Fitting a minibinder to a mixed surface on flavodoxin

A protein surface that mixes greasy and charged side chains poses an awkward problem. Covering the greasy ones releases water and favors association, but covering a charge costs energy unless a polar partner replaces the water it loses. This site on flavodoxin was such a surface, with leucine, isoleucine, proline and tyrosine lying among acidic residues and arginines. The binder was a helical miniprotein of 69 residues.

The flavodoxin target: MRRLLIVHHTPSPHMQEMFEAVVSGATDPEIEGVEVVRRPALTVSPIEMLEADGYLLGTPANLGYISGALKHAFDVCYYLCLDTTRGRSFGAYIHGNEGTEGAERAVDAITTGLGWVQAAETVVVMGKPSKADIEACWNLGATVAAQLMG

The starting binder: GEAEEIAAMARGLEGKSHEELAKMLVADVKAVSPPEQDEDKAERMLRYLDKFTPAQLRKKLARYRYHFQ

Predicted complex (target, then binder):
């Protein structure tokens, strides 16, 4: 059984819509042999980060960066995961109302440093998510989960 | 640089048993983790670390300390 860990900070209705779509995609019945574990970034533990075969990262872009919760999870786990998790797949979804580029750069920098492999294009949403944005979130979840099938 | 300093710190950990190194790493990580981390997760992490040699654990512990302590 492969494990996909969704580490997310979901403080808003827009993030909730995106998160639910990602989970729905990742848990599509056609994807077999993949367990989806979802954890708020504030409560994810280091061992959960080490045990995961792949990751989905969800964050708002408030204040020009990733959420403090997601940053703190990486502050705790980054150097523990370094080398050990190299080559594991990830995807990300980001929501902002004023700008997302700082959050995008942060996700790129952290995951590049860890040697994680991007399995799908980051879904970036400004303002109210459109139907196309929600479909992209579903596809993100499905694509990352499907890549873990053994 | 960083690699040389981490290597020197890892050499300072020679002579410690696998069990001691693993417990030190778990303790260091717990000290910076959210307060709700429980003993069950610490025990799971100790078991996970069994797959590493003492030399690998010295490097992991040294790297963690270099960046956080």
């Amino acid at each position: 059984m492969r494990r996909l860990l969704i580490v997310h900070h979901t403080p808003s209705p827009h993030m909730q819509e995106m998160f639910e779509a990602v989970v729905s995609g990742a848990t599509d019945p056609e994807i077999e042999g993949v367990e989806v574990v979802r954890r708020p970034a504030l409560t994810v533990s280091p061992i959960e980060m080490l045990e995961a075969d792949g990751y989905l990262l969800g964050t708002p872009a408030n204040l020009g960066y990733i959420s403090g919760a997601l940053k703190h999870a990486f502050d705790v786990c980054y150097y523990l995961c370094l080398d050990t998790t190299r080559g594991r797949s990830f995807g990300a979804y980001i929501h902002g109302n004023e700008g997302t580029e700082g959050a995008e750069r942060a996700v790129d920098a952290i995951t590049t440093g860890l040697g994680w492999v991007q399995a799908a294009e980051t879904v970036v949403v400004m303002g109210k998510p459109s139907k196309a944005d929600i479909e992209a979130c579903w596809n993100l979840g499905a694509t990352v989960a499907a890549q873990l099938m053994g | 640089g960083e690699a040389e300093e981490i290597a020197a710190m890892a050499r300072g950990l020679e002579g410690k048993s696998h069990e001691e190194l693993a417990k030190m790493l778990v303790a260091d990580v717990k000290a910076v983790s959210p307060p709700e981390q429980d003993e069950d997760k610490a025990e799971r992490m100790l078991r996970y670390l069994d797959k590493f040699t003492p030399a690998q654990l010295r490097k992991k512990l040294a790297r963690y300390r270099y960046h956080f302590q």

A script chose the substitutions, and each candidate was made from the running best and compared with it. All structures and outcomes came from computational prediction, and none was measured.

In the starting model, the binder's second helix laid L25 and V29 against target L80. Its third helix covered target I47 and neighboring residues, while its fourth ran along the target from D75 to T84.

The first candidate carried M45W, in the third helix, and predicted affinity fell. Binder M45 had rested against target I47 and L80, but with tryptophan there, the complex could not be modelled reliably. A flexible methionine can adapt to the space between branched side chains, and the large, rigid indole probably could not. The starting design remained the running best.

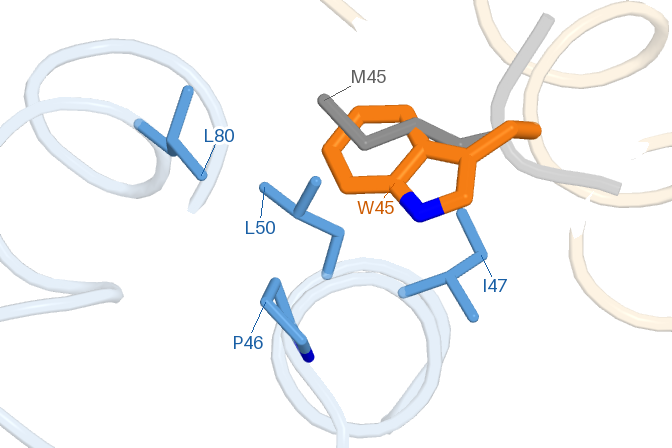
M45W is shown near target P46, I47, L50 and L80, with the old side chain in gray, the new one in orange and target residues in blue. The close-ups each come from a single predicted structure, whose polar contacts are dashed; the text follows the consensus of the predictions, so the two can differ.

P35V+E36M changed the loop between the second and third helices, and predicted affinity rose. Neither original residue had kept a steady hold on the target. Now binder V35 lay against target T43 and S45, and binder M36 against target P46. Binder S33 also reached P46, while binder P34 left target H72. Trading a charge for a nonpolar side chain plausibly suited the target's proline ring, and removing the binder's proline may have let the loop settle differently, but neither substitution could be credited alone. Both were carried forward.

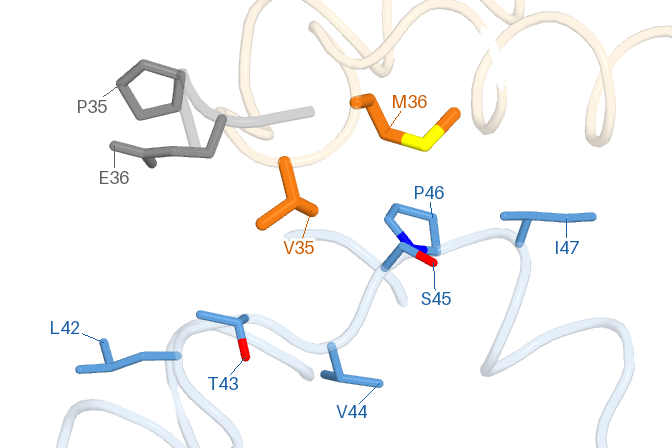
P35V+E36M appears beside target residues L42 through I47, with the old binder laid onto the new pose.

With K41R+R63K, in the third and fourth helices, predicted affinity fell. Binder K41 had leaned on target S45 and I47, whereas arginine only grazed them and target T43. At binder position 63, lysine preserved the salt bridge to target D83 but gave up arginine's packing against target Y79 and L82. Both substitutions conserved charge, which suggested that shape mattered, although either could have caused the loss.

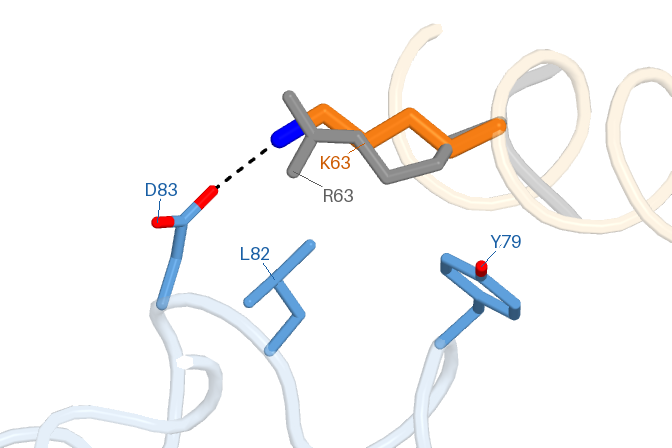
The R63K substitution is shown with target Y79, L82 and D83.

Y48F, in the third helix, left predicted affinity about the same. The binder's tyrosine had covered target I47, L50 and E51 and formed a hydrogen bond to the backbone of L50. Phenylalanine, lacking the hydroxyl, lost that bond but kept the packing and also touched target T84. The ring seemed to supply most of this position's value. With no clear gain, the running best kept its tyrosine.

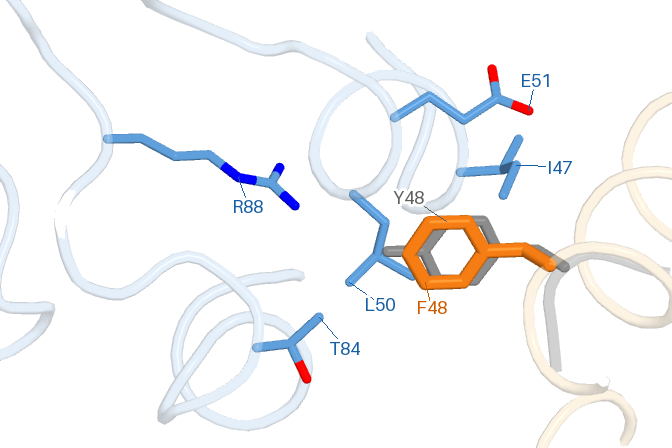
Y48F is drawn among target I47, L50, E51, T84 and R88.

Predicted affinity held steady for Y48F+H67Y. Binder F48 behaved as before, and in the fourth helix the new Y67 sat against target Y79, as histidine had. Binder M36 also picked up a contact with target I47. One aromatic ring apparently could stand in for another at binder position 67, at least in this pairing, but neither substitution was kept.

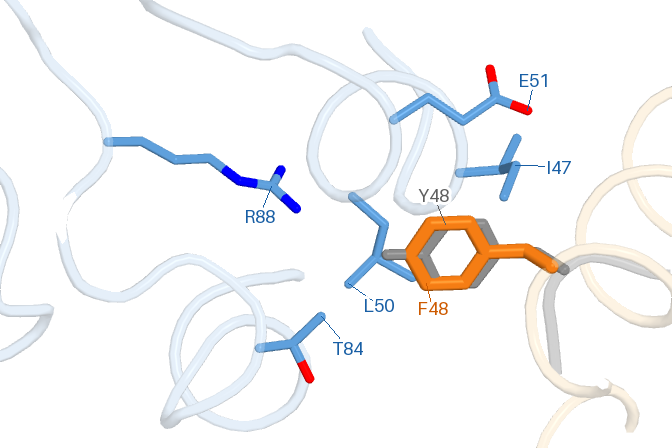
The Y48F half of the pair appears with target I47, L50, E51, T84 and R88.

The loop substitution V35T made no appreciable difference to predicted affinity. Threonine has nearly the shape of valine, with a hydroxyl replacing a methyl, and it met the same target residues, T43 and S45. Since those partners are small and polar themselves, this spot probably had no need for a strictly nonpolar side chain. Valine stayed.

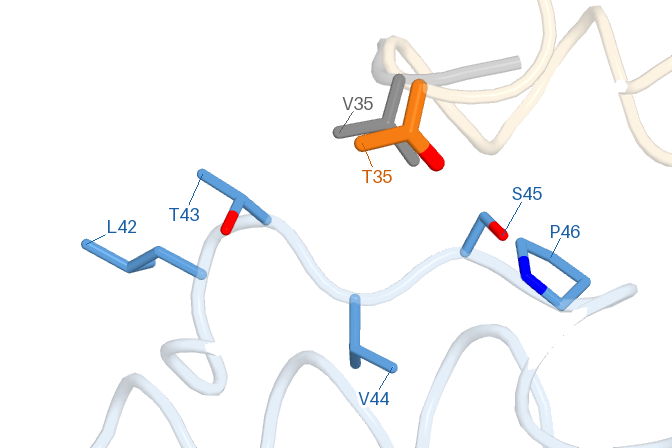
V35T is shown alongside target residues L42 through P46.

For Y48F+K60V, predicted affinity was essentially unchanged. Binder F48 again kept its packing without the hydrogen bond. In the fourth helix, binder K60 had donated hydrogen bonds to target T84 and the backbone of target L80, and valine replaced these with nonpolar contact to L80. Meanwhile, binder K59 formed a salt bridge with target D83. The new interactions may have offset the lost ones, and the pair was set aside.

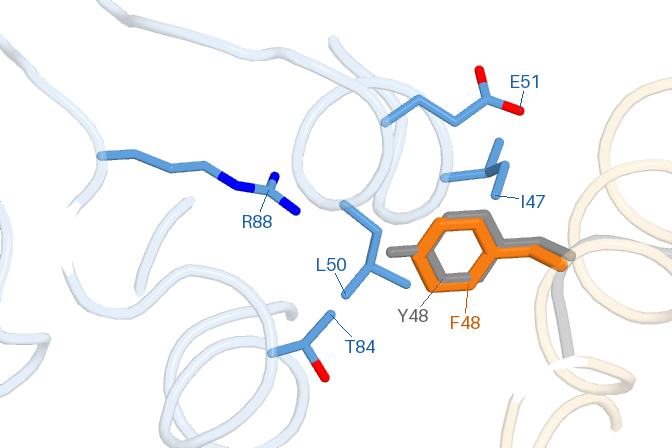
Y48F, from the Y48F+K60V candidate, is seen against target I47, L50, E51, T84 and R88.

F68H, near the end of the fourth helix, raised predicted affinity. The binder's phenylalanine had lain against target D75 and Y79, whereas histidine made a hydrogen bond to the backbone of D75. A purely hydrocarbon ring offers little to an acidic neighbor, so a smaller, polar ring able to bond to the main chain was plausibly a better match for this edge of the site. H68 joined V35 and M36 in the running best.

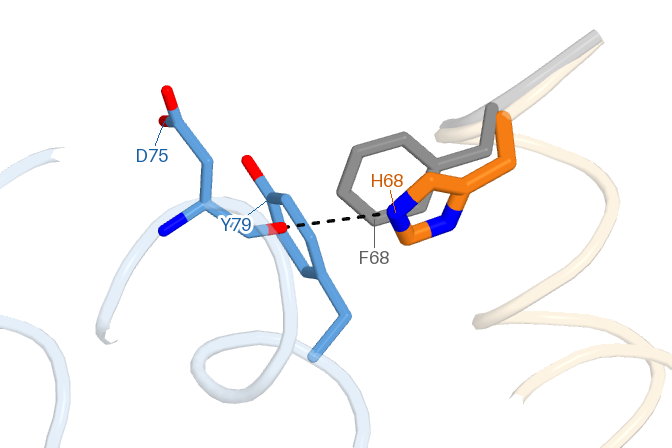
F68H is shown next to target D75 and Y79.

On this updated background, Y48F produced no real shift in predicted affinity. Both rings contacted target I47, L50, E51 and T84. The hydrogen bond to the backbone of target L50 disappeared, as did the one from binder K60 to the backbone of target L80. Such bonds may have added little overall, because their partners can also bond to water. Tyrosine was retained.

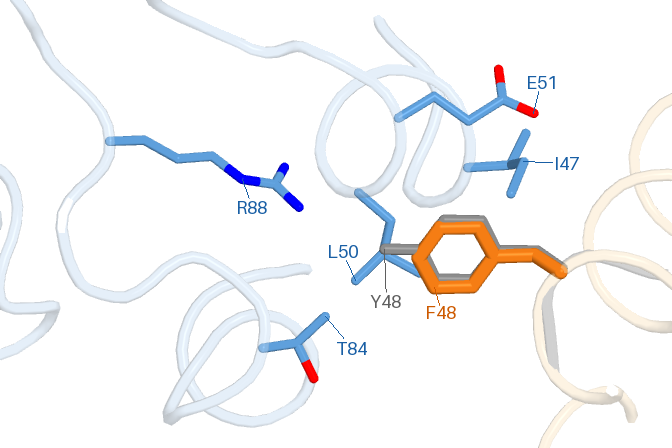
Target I47, L50, E51, T84 and R88 surround the Y48F substitution.

G12A, in the first helix, neither raised nor lowered predicted affinity noticeably. Alanine generally favors a helix more than glycine does, but neither residue made lasting contact with the target, and any benefit to the fold did not show at the interface. The substitution was dropped.

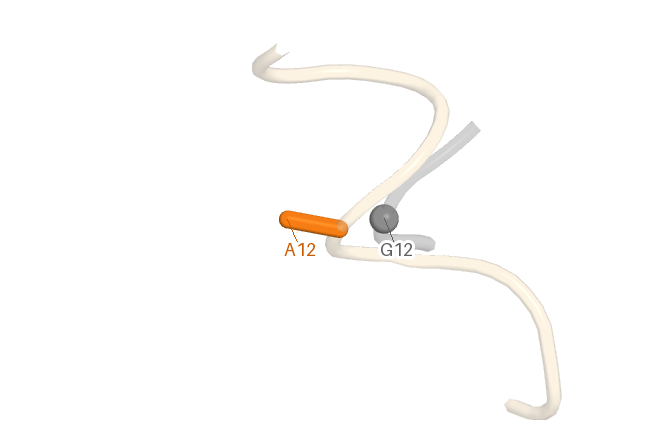
G12A is shown on the binder, with no target residue near enough to draw.

Predicted affinity fell with R44L, in the third helix. Binder R44 had sat close to the like charge of target R3, but it had also lain along target I47 and formed a salt bridge with target E51. Leucine removed both the repulsion and the bridge, and it only brushed I47. Elsewhere, binder K41 lost its contact with target I47, binder Y48 lost its hydrogen bond, and binder S33 shifted from target P46 to V76. The arginine's reach and charge pairing apparently outweighed its unfavorable neighbor.

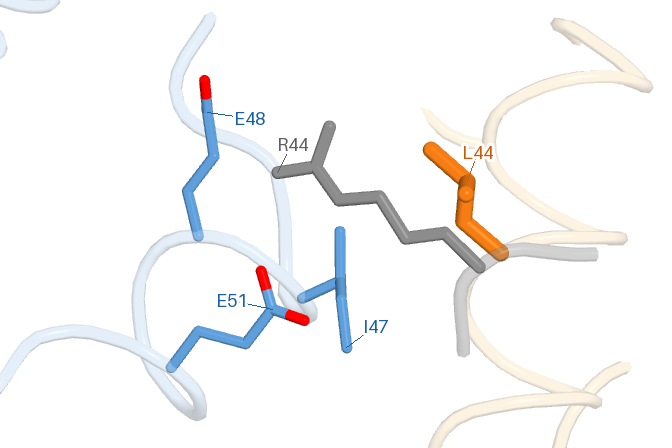
R44L is drawn with target I47, E48 and E51.

Y48H lowered predicted affinity. The binder's histidine still touched target I47 and L50, but no longer met E51 or T84 or bonded to the L50 backbone. Binder K41 also slipped off target I47, and binder K60 lost its bond to target L80. Since phenylalanine had given up the L50 hydrogen bond without penalty, the likelier cause was histidine's smaller, more polar ring, which covered less of this patch.

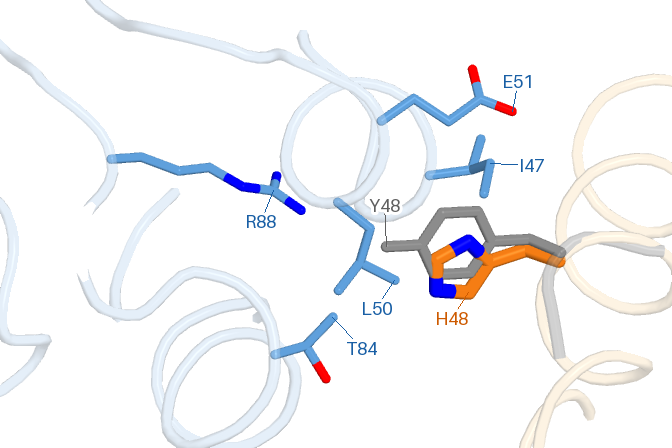
Y48H appears among target I47, L50, E51, T84 and R88.

When L25S was made in the second helix, predicted affinity fell sharply. Binder L25 had been in contact with target L80, and the serine variant could not be placed on the target with any certainty. Serine is too short and polar to replace a contact between leucines. The substitution may also have weakened the packing of the binder's own helices, though the uncertain model could not separate these explanations.

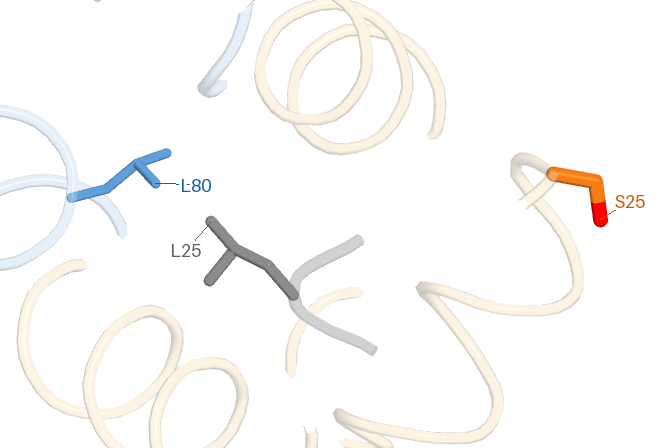
L25S is shown near target L80, with the variant laid onto the earlier design's pose.

K41L, in the third helix, brought a rise in predicted affinity. Binder K41 had touched target S45 and I47, while leucine touched only I47. The gain therefore seemed to come from the kind of contact: leucine could cover the target's isoleucine without drawing a charged group toward it. That reading also fit the loose contact of arginine here earlier, although that candidate had carried a second substitution. L41 became part of the running best.

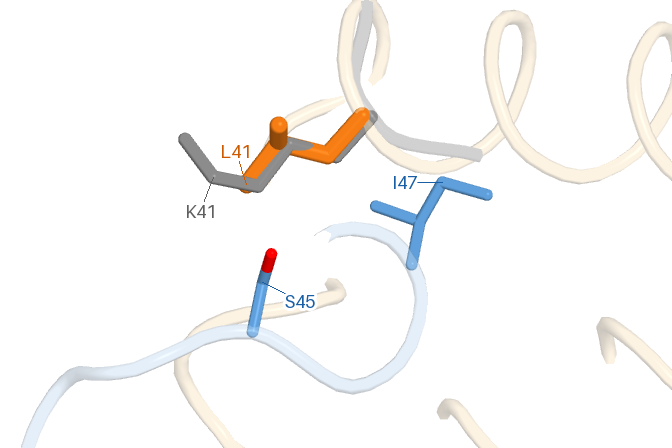
K41L is shown beside target S45 and I47.

With Q56E, in the fourth helix, predicted affinity stayed about level. Neither glutamine nor glutamate engaged the target consistently, so the added negative charge was probably too far from the target's acidic residues to matter. The running best kept glutamine.

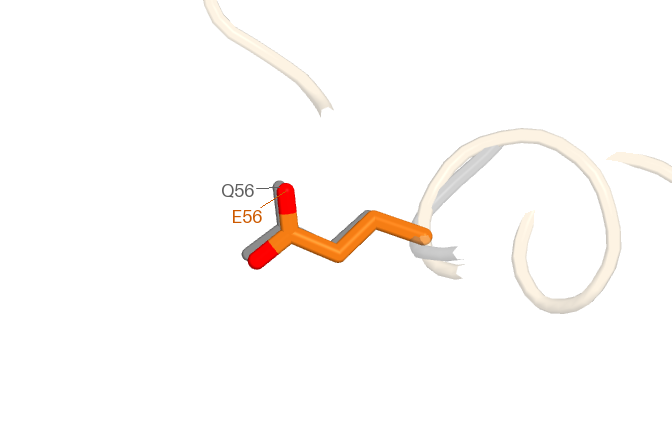
Q56E is pictured with no target residue close enough to include.

K59F, in the same helix, left predicted affinity roughly where it was. Lysine and phenylalanine each only skimmed target D83. Binder R63 gained a hydrogen bond to the backbone of target L82, while binder F52 lost contact with target T84 and binder K60 lost its bond to target L80. These rearrangements may have cancelled out, and the substitution was not adopted.

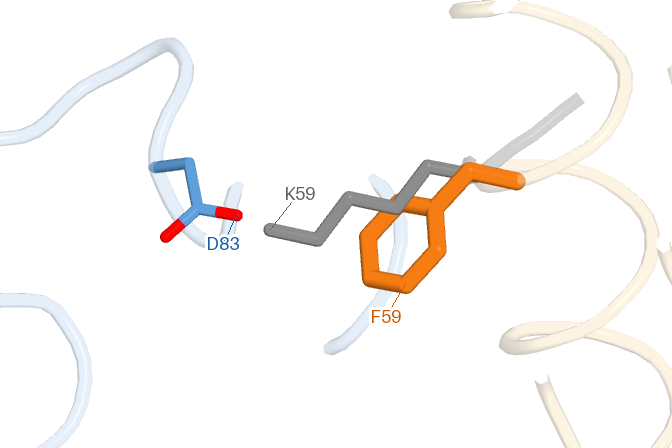
K59F is drawn next to target D83.

The reversal H68F made predicted affinity fall. The hydrogen bond from binder H68 to the backbone of target D75 vanished, and the restored phenylalanine made only glancing contact with target D75 and Y79. This supported the earlier inference that a polar ring suited the position, now with binder L41 present. Histidine stayed.

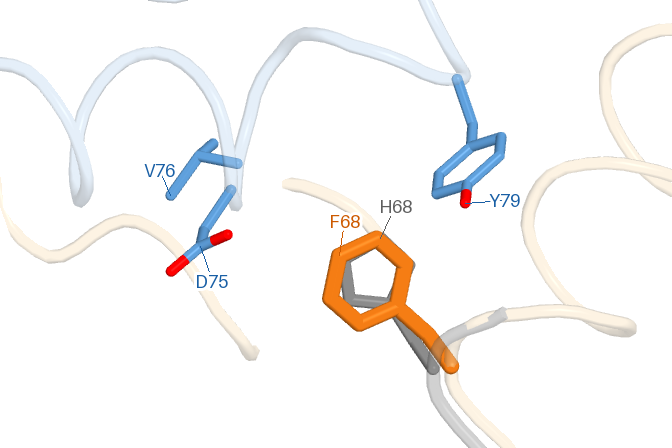
H68F appears with target D75, V76 and Y79.

For H67M, in the fourth helix, predicted affinity dropped. Both side chains rested on target Y79, so the contacts alone did not explain the result. Since tyrosine had been tolerated here alongside Y48F, a flat ring may have suited the target's tyrosine better than a flexible chain did.

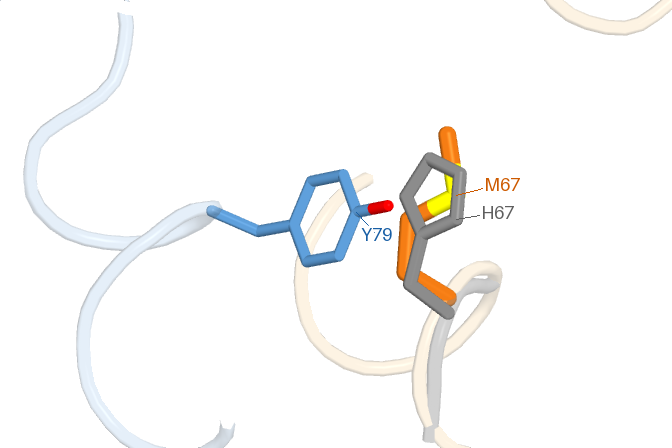
H67M is shown against target Y79.

D50E, in the third helix, had no clear effect on predicted affinity. It lengthened the binder's side chain by one carbon and preserved its charge, and neither version had a stable contact with the target. It was not carried forward.

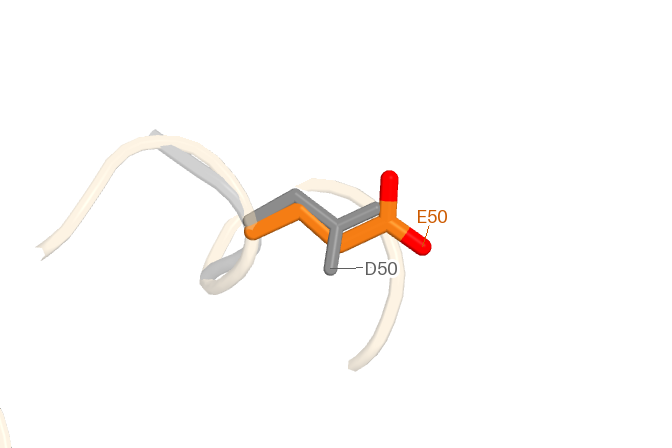
D50E is shown on the binder, too far from any target residue for one to be drawn.

The best design overall was the candidate that introduced K41L, which differed from the start by P35V+E36M+K41L+F68H. Its predicted affinity was far higher than the starting binder's, and its interface was modelled with confidence.

The final binder: GEAEEIAAMARGLEGKSHEELAKMLVADVKAVSPVMQDEDLAERMLRYLDKFTPAQLRKKLARYRYHHQ

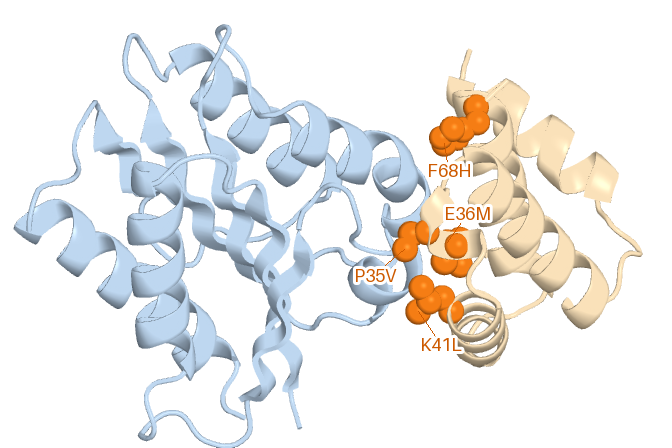
The whole final complex is shown with the target in pale blue, the binder in pale orange and the side chains of P35V+E36M+K41L+F68H as orange spheres.

Taken together, the predictions favored medium-sized nonpolar side chains over target P46, I47 and L80. Binder L25, L41 and M45 filled that role, with the untested V29 beside them. In the loop, binder V35 and M36 helped as a pair, and threonine served about as well at position 35. Binder position 48 did best with a six-membered aromatic ring across target I47, L50 and E51, with or without a hydroxyl. Binder position 67 appeared to prefer a ring against target Y79, a residue also contacted by binder Y64, which was never varied.

Around that center, the predictions favored polar residues with specific partners: binder R44 reaching target E51, binder H68 bonding to the backbone of target D75 and, less certainly, binder R63 pairing with target D83 while covering Y79 and L82. Substitutions at binder positions 12, 50, 56 and 59, with little or no target contact, gained nothing. The choices they argued against in the binder were a small polar residue at 25, a bulky indole at 45, a positive charge at 41, a small polar ring at 48, methionine at 67, and nonpolar replacements for the polar contacts at 44 and 68.